# Designing a minibinder against a lasso peptide biosynthesis B2 protein

The starting design is a 77-residue minibinder with four helices, modelled against the lasso peptide biosynthesis B2 protein of Microbulbifer elongatus. All structures and outcomes here are computed, so experiments might show different effects on binding.

Target sequence: MTWLRDGQPRGRPQFKIVDIYRFFVSVGYAVLSKRLLHFRKIVSLADKSRKSAPPAGSVSIESLAALVRIFDWLRPFAFKKTDECFLYCWALSRFLGKYGIYPSWVFAVQEQPFAAHCWLQHESYVLTDIPFNLRRMTPILVI

Starting binder: MSKEFIKKIFAELKKRAKNPKMYRFIEELEKLFSNPNFNEFSLSEIRKKYREIQERTGLSEEDILDFLEYLYDIQNQ

Co-folded model of the target and the binder:
Amino acid sequence: MTWLRDGQPRGRPQFKIVDIYRFFVSVGYAVLSKRLLHFRKIVSLADKSRKSAPPAGSVSIESLAALVRIFDWLRPFAFKKTDECFLYCWALSRFLGKYGIYPSWVFAVQEQPFAAHCWLQHESYVLTDIPFNLRRMTPILVI
Amino acid sequence: MSKEFIKKIFAELKKRAKNPKMYRFIEELEKLFSNPNFNEFSLSEIRKKYREIQERTGLSEEDILDFLEYLYDIQNQ
């Protein structure tokens, strides 16, 4: 596994007004739906969106990294990252879906302390986490 | 990942199984992760193997997702 953003430039990413619009729409939907829907329904919606997407050509790793960088730069204006790996994954999946990108969800557990975690992954690239921090995680479901 | 580490994780999961189908699902997952070739599987192959295990055990997708929600909730306590 490789961190998608490894070696990315620091500082403010370049983004268009449409990226800001898509970010807040996606985050608004994610926050609201997390409050109103069961966990299983949200996961089902994510899986259905991926299955219903038209076959895309190869995803440019540079384009994906740029979008995740935009999301991560805007995210602090909307919600905290702490203890909300599910909300982060859901909001990011909604945002990337605006660009036709549907990464896999990985649900995993660790021992000591016993904990559950989830992240988004495209091929060998982890979008949401530094892979070293996931080394003690055992995947139990991939969607 | 060591075999002892895998045994500890799956022992904890088995303690939390709410029914026999979930228990068998967890047992089948343990076999998958004990496979020496597991690290060579693509995400697509792993997803396919989870579906095969689900079908073999008769566990519904809703039951799996409810279990995941349960595991997520206990970590937030």
């Amino acid at each position: 596994m490789t961190w998608l953003r490894d070696g990315q430039p620091r500082g403010r990413p370049q983004f268009k007004i449409v990226d800001i619009y898509r970010f807040f729409v996606s985050v608004g939907y994610a926050v609201l739906s997390k409050r109103l829907l069961h966990f299983r329904k949200i996961v089902s919606l994510a899986d259905k969106s991926r299955k219903s997407a038209p076959p895309a050509g190869s995803v440019s790793i540079e384009s994906l990294a740029a979008l995740v960088r935009i999301f991560d730069w805007l995210r602090p204006f909307a919600f905290k990252k702490t203890d909300e790996c599910f909300l982060y994954c859901w909001a990011l999946s909604r945002f990337l879906g605006k660009y036709g990108i549907y990464p896999s969800w990985v649900f995993a557990v660790q021992e000591q302390p016993f904990a559950a975690h989830c992240w988004l992954q495209h091929e060998s690239y982890v979008l949401t986490d530094i892979p070293f921090n996931l080394r003690r995680m055992t995947p139990i479901l991939v969607i | 990942m060591s075999k002892e580490f895998i045994k500890k994780i799956f022992a904890e999961l088995k303690k939390r199984a709410k029914n026999p189908k979930m228990y068998r699902f967890i047992e089948e997952l343990e076999k998958l992760f004990s496979n020496p070739n597991f690290n060579e599987f693509s995400l697509s192959e792993i997803r396919k193997k989870y579906r095969e295990i689900q079908e073999r055990t008769g566990l519904s997708e809703e039951d799996i997702l409810d279990f995941l929600e349960y595991l997520y909730d206990i970590q937030n306590q």

Helix 1 of the binder lies over target Val109 to Phe114 and reaches target Thr138. Helices 2 and 3 meet the target strand running from Thr138 to Ile143. Helix 4 stretches from target Arg40, past the aromatic rings of Phe39, Phe86 and Phe107, to Ala116. Below, residues belong to the binder unless marked as the target's.

## Mutant 1

Changing arginine 47 to valine in helix 3 and leucine 65 to serine in helix 4 is computed to be unfavorable, and the starting design stays. Arg47 hydrogen-bonds to target Ser104 and rests against target Arg50 and Ile143, while Leu65 covers target Arg40 and Val43. The mutant cannot be placed reliably on the target. Both replacements are shorter, but either could be responsible.

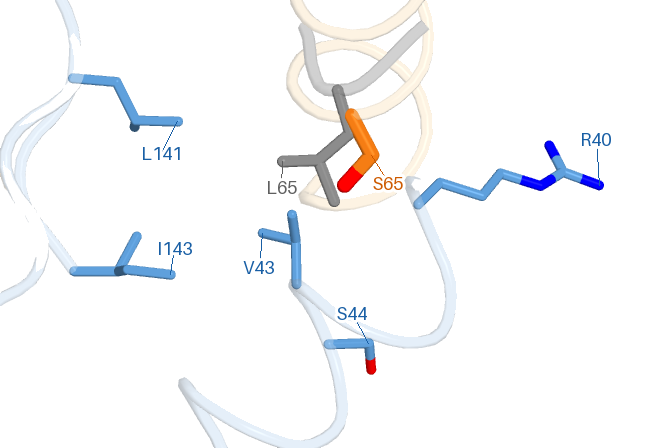
Leucine 65 to serine near target Arg40, Val43 and Ser44, with the old side chain gray, the new one orange and target residues blue. Only one of the repeated predictions is pictured each time, with dashes for its possible hydrogen bonds; the discussion ignores those that don't recur across predictions.

## Mutant 2

Leucine 65 to methionine leaves the prediction about level and is not kept. Methionine still reaches target Val43 but lets go of target Arg40, suggesting that another sizeable hydrophobic side chain serves about as well here.

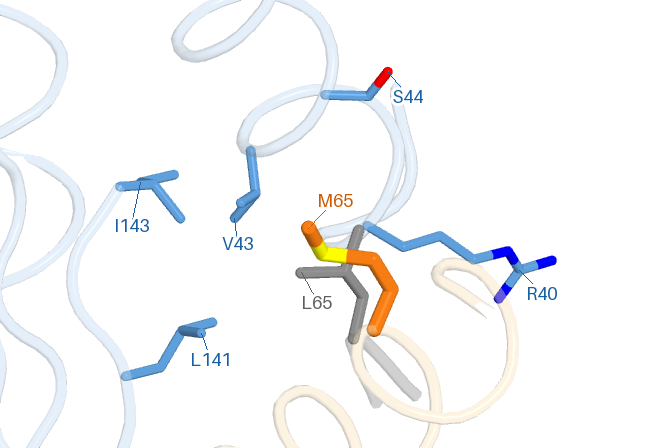
Leucine 65 to methionine, with target Arg40, Val43 and Leu141.

## Mutant 3

With glutamine 75 to methionine, near the end of helix 4, the modelled interface improves, making this the best design so far. Glutamine touches target Ala115 and Ala116 and hydrogen-bonds to the Ala116 backbone. Methionine gives up that bond but nestles among target Cys85, Phe107, Ala116, His117 and Cys118. This largely nonpolar site probably rewards a flexible, greasy side chain more than an amide.

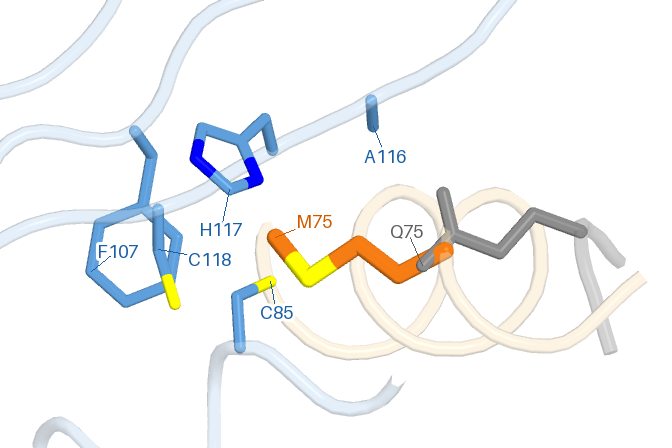
Glutamine 75 to methionine among target Cys85, Phe107 and Cys118, with the old binder laid onto the new pose.

## Mutant 4

Leucine 43 to valine, in helix 3, comes out ahead in the prediction and is carried forward. Leucine sits against target Gln121 and Val142. Valine meets target Ser104, Gln121 and Glu123, and its backbone hydrogen-bonds to that of Glu123. Phe25 and Phe67 also gain contact with target Leu141. The smaller side chain may let the binder settle closer.

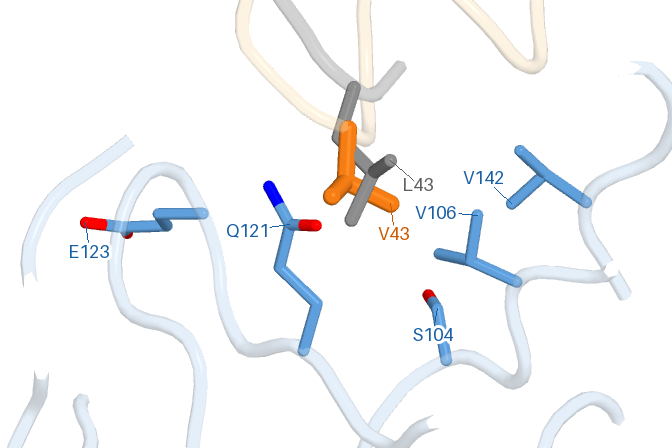
Leucine 43 to valine, with target Ser104, Gln121, Glu123 and Val142.

## Mutant 5

Tyrosine 50 to histidine in helix 3, together with aspartate 66 to glutamate in helix 4, is about neutral by the score, so neither is adopted. Histidine keeps tyrosine's contacts with target Ile140 and Leu141, including the hydrogen bond to the Ile140 backbone, but loses target Pro139 and Val142. Glu66 touches target Arg40 without forming aspartate's salt bridge. Preserving a polar ring and an acid may be why the pair is tolerated.

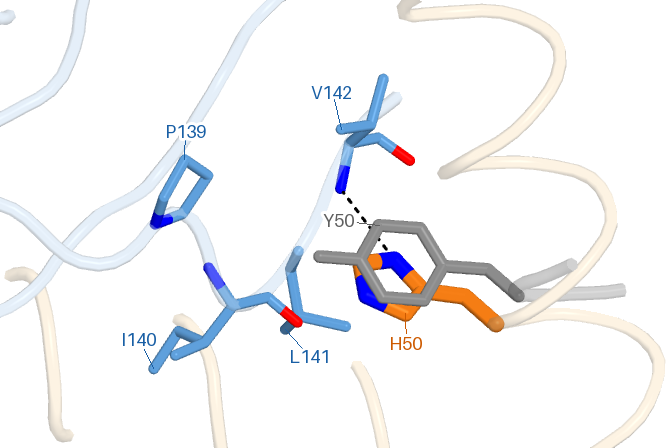
Tyrosine 50 to histidine beside target Pro139 to Val142.

## Mutant 6

The helix 4 pair of glutamate 62 to glutamine and leucine 71 to methionine is strongly disfavored by the calculation and is dropped. Residue 62 only grazes target Arg40 in either form. Leu71 touches target Ile140, and methionine adds target Phe107, Ala108 and Val109, while Phe25, Phe33 and Tyr50 lose contacts along the target strand. Removing a negative charge near Arg40 or disturbing the fit could each explain the result.

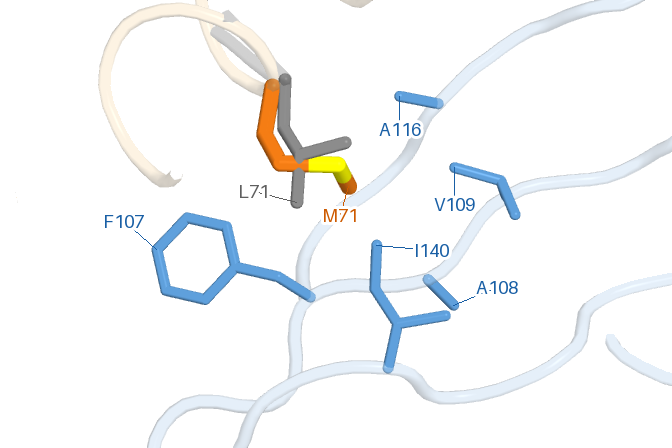
Leucine 71 to methionine, with target Phe107, Ala108, Val109 and Ile140.

## Mutant 7

Phenylalanine 10 to threonine in helix 1, combined with valine 43 to alanine, is superior by the score and becomes the best design so far. Phe10 only brushes target Thr138 and Ile140, and threonine makes no lasting contact. Ala43 exchanges valine's contacts, including the backbone hydrogen bond, for one with target Val142. The contacts do not explain the gain, though a preference for small residues at 43 would fit mutant 4.

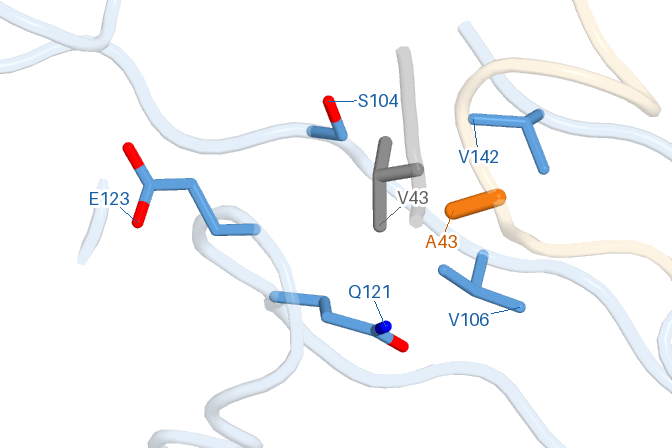
Valine 43 to alanine, with target Ser104, Gln121, Glu123 and Val142.

## Mutant 8

Leucine 71 to tryptophan makes little difference to the prediction, and leucine stays. Tryptophan keeps leucine's contacts with target Phe107 and Ile140, adds target Phe39, Ala108 and Ala116 to Cys118, and hydrogen-bonds to the backbone of target Ala108 and His117. Meanwhile Glu69, Tyr72 and Met75 each lose an aromatic partner on the target. There is room for the large ring, but its gains seem to come at its neighbors' expense.

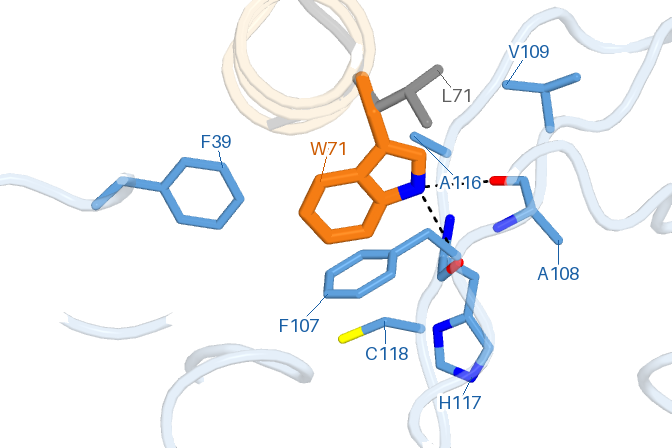
Leucine 71 to tryptophan, with target Phe39, Phe107, Ala108 and His117.

## Mutant 9

When aspartate 66 to alanine joins glutamate 69 to leucine in helix 4, the modelled interface deteriorates, and both changes are discarded. Each acid forms a salt bridge with target Arg40. Alanine hardly reaches that arginine, and the binder shifts, with Leu69 lying against target Phe39, Arg40, Val43, Phe107 and Leu141. The added hydrophobic contact apparently cannot make up for the lost charge pairing.

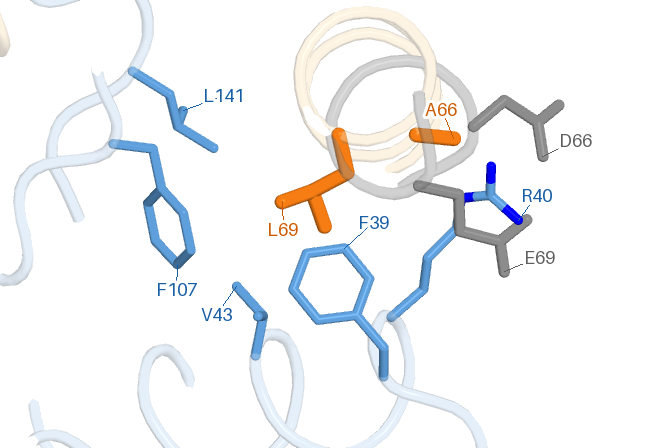
Glutamate 69 to leucine and aspartate 66 to alanine, with target Phe39, Arg40 and Val43.

## Mutant 10

Tyrosine 72 to serine, in helix 4, falls far behind in the prediction and is set aside. The tyrosine ring spans target Phe39 and Phe86, whereas serine reaches only Phe39. Glu69 also loses its contact with target Phe39. This aromatic patch probably needs a broad side chain to cover it.

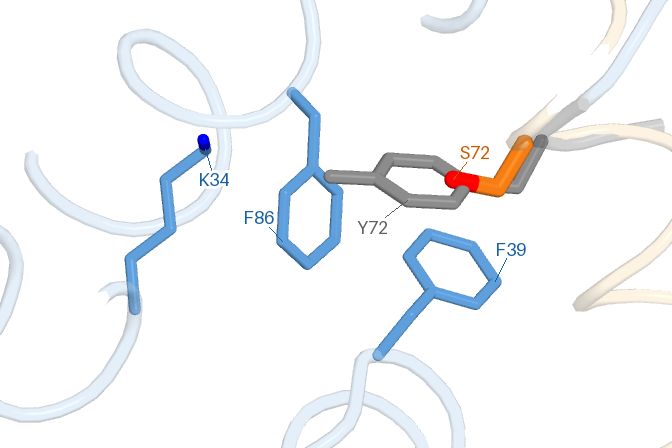
Tyrosine 72 to serine, with target Lys34, Phe39 and Phe86.

## Mutant 11

Phenylalanine 33 to alanine in helix 2, with phenylalanine 41 to tyrosine in the following loop, is favored by the calculation and gives the best design so far. Phe33 leans on target Ile140, while alanine just skims target Thr138. Phe41 has no stable target partner, and tyrosine only grazes target Gln121. Neither new residue offers much directly, but Ile9 regains target Gln110 and Glu111, so the benefit may come from reseating helix 1.

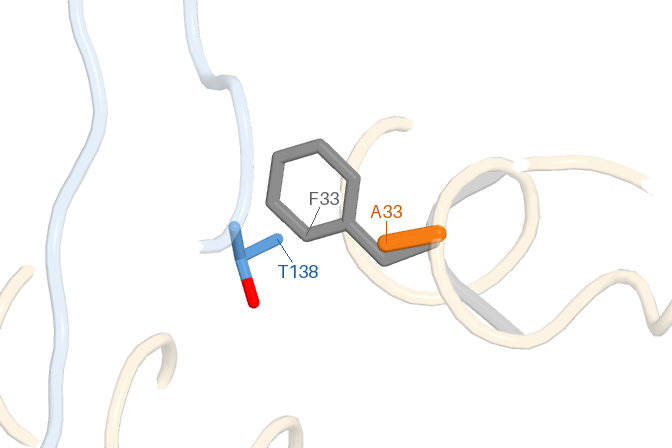
Phenylalanine 33 to alanine near target Thr138, with the old binder laid onto the new pose.

## Mutant 12

Isoleucine 6 to methionine, in helix 1, is markedly inferior by the score and is not retained. Methionine turns a glancing contact with target Thr138 into a fuller one, and Lys8 gains a salt bridge with target Glu111, while Met1 loses target Arg136. These contacts do not account for so large a drop. Isoleucine may matter for the binder's own packing.

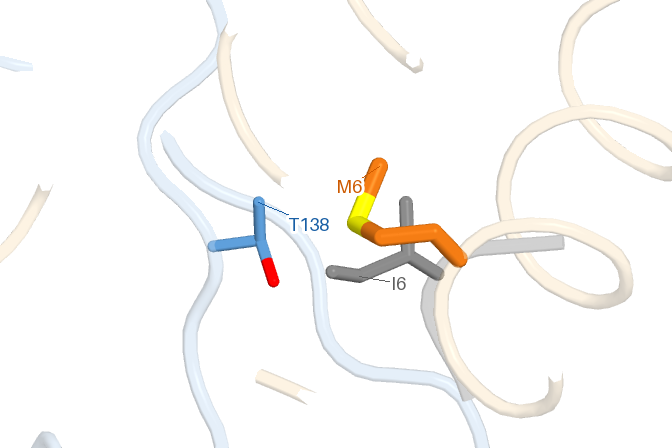
Isoleucine 6 to methionine beside target Thr138.

## Mutant 13

Glutamate 69 to leucine, this time alone, is computed to be highly unfavorable, so glutamate stays. It lies against target Phe39 and forms a salt bridge with target Arg40, and without it no dependable binding pose emerges. Because Asp66 is still present, the result suggests that the acid at 69 matters in its own right, consistent with mutant 9.

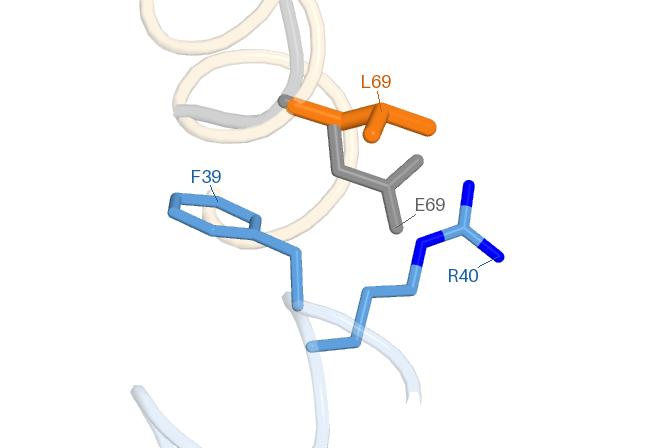
Glutamate 69 to leucine, with target Phe39 and Arg40.

## Mutant 14

The modelled interface deteriorates sharply with glutamate 61 to glutamine in helix 4, and the change is left behind. Neither residue holds a contact with the target, and the only new contact is between Leu29 and target Ile140, so the cause is unclear. The charge might stabilize the helix or act over a longer range.

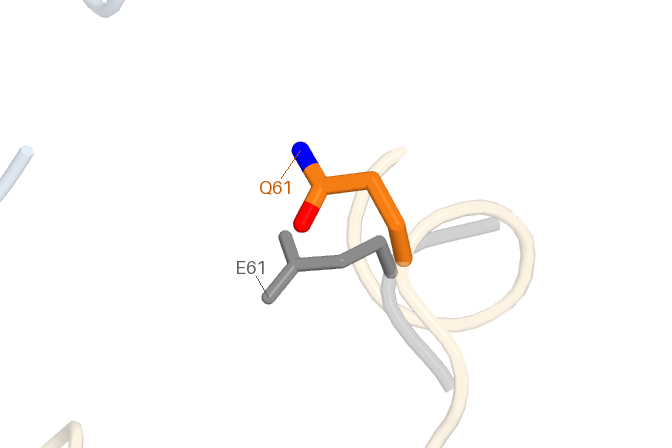
Glutamate 61 to glutamine, with no target residue close enough to be drawn.

## Mutant 15

Isoleucine 46 to serine and tyrosine 50 to valine, both in helix 3, come out far behind in the prediction and are not kept. Serine retains little of isoleucine's contact with target Val142. Valine still touches target Pro139 and Ile140, but loses tyrosine's hydrogen bonds to their backbone and its contacts with target Leu141 and Val142. The pair probably loosens the hold on this strand, though the share of each change is unknown.

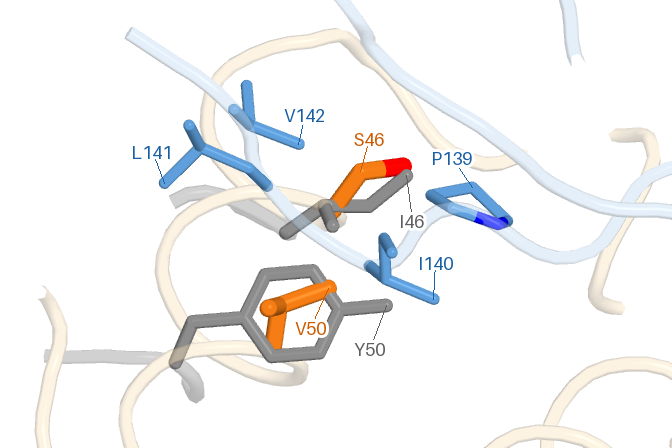
Tyrosine 50 to valine and isoleucine 46 to serine along target Pro139 to Val142.

## Mutant 16

Threonine 10 to phenylalanine, restoring the original residue, is computed to be favorable and is adopted. Where threonine stands clear of the target, the ring now rests on target Ile140, and Tyr50 moves its backbone hydrogen bonding to target Val142. Phe10 may be taking over the cover once supplied by Phe33. This hints that alanine 43 drove the gain in mutant 7, although the surroundings have since changed.

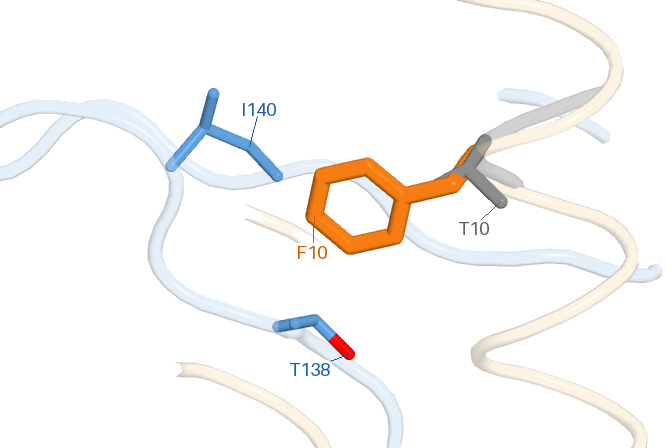
Threonine 10 to phenylalanine, with target Thr138 and Ile140.

## The final design

Mutant 16 is the best overall, far superior to the start by the score and with a confidently predicted interface. Its net changes are phenylalanine 33 to alanine, phenylalanine 41 to tyrosine, leucine 43 to alanine and glutamine 75 to methionine.

Final binder: MSKEFIKKIFAELKKRAKNPKMYRFIEELEKLASNPNFNEYSASEIRKKYREIQERTGLSEEDILDFLEYLYDIMNQ

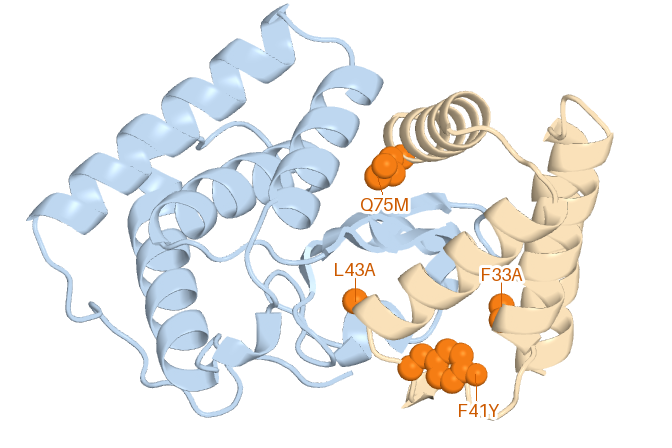
The whole final complex, with the target pale blue, the binder pale orange and the side chains that differ from the start as orange spheres.

## What this target wants

Along helix 4, the predictions favor acids facing target Arg40, with the clearest evidence for Glu69 and support from Glu62 and Asp66. They also favor an aromatic ring at 72 across target Phe39 and Phe86, and methionine at 75 against target Phe107 and Cys118.

On the target strand from Pro139 to Ile143, the favored arrangement is hydrophobic cover from Phe10 and Ile46, a ring at 50 that can hydrogen-bond to the backbone, and Arg47 reaching across to target Ser104. The support for 46, 47 and 50 comes from paired changes. Position 43 does best when small, near target Gln121 and Glu123.

The calculations argue against shrinking Tyr72, trimming 46 and 50 together, or replacing Glu69 with leucine. Ile6 and Glu61 are also best left alone despite having little or no target contact. Extra contact is not enough in itself, as tryptophan at 71 touches much more of the target with no predicted gain.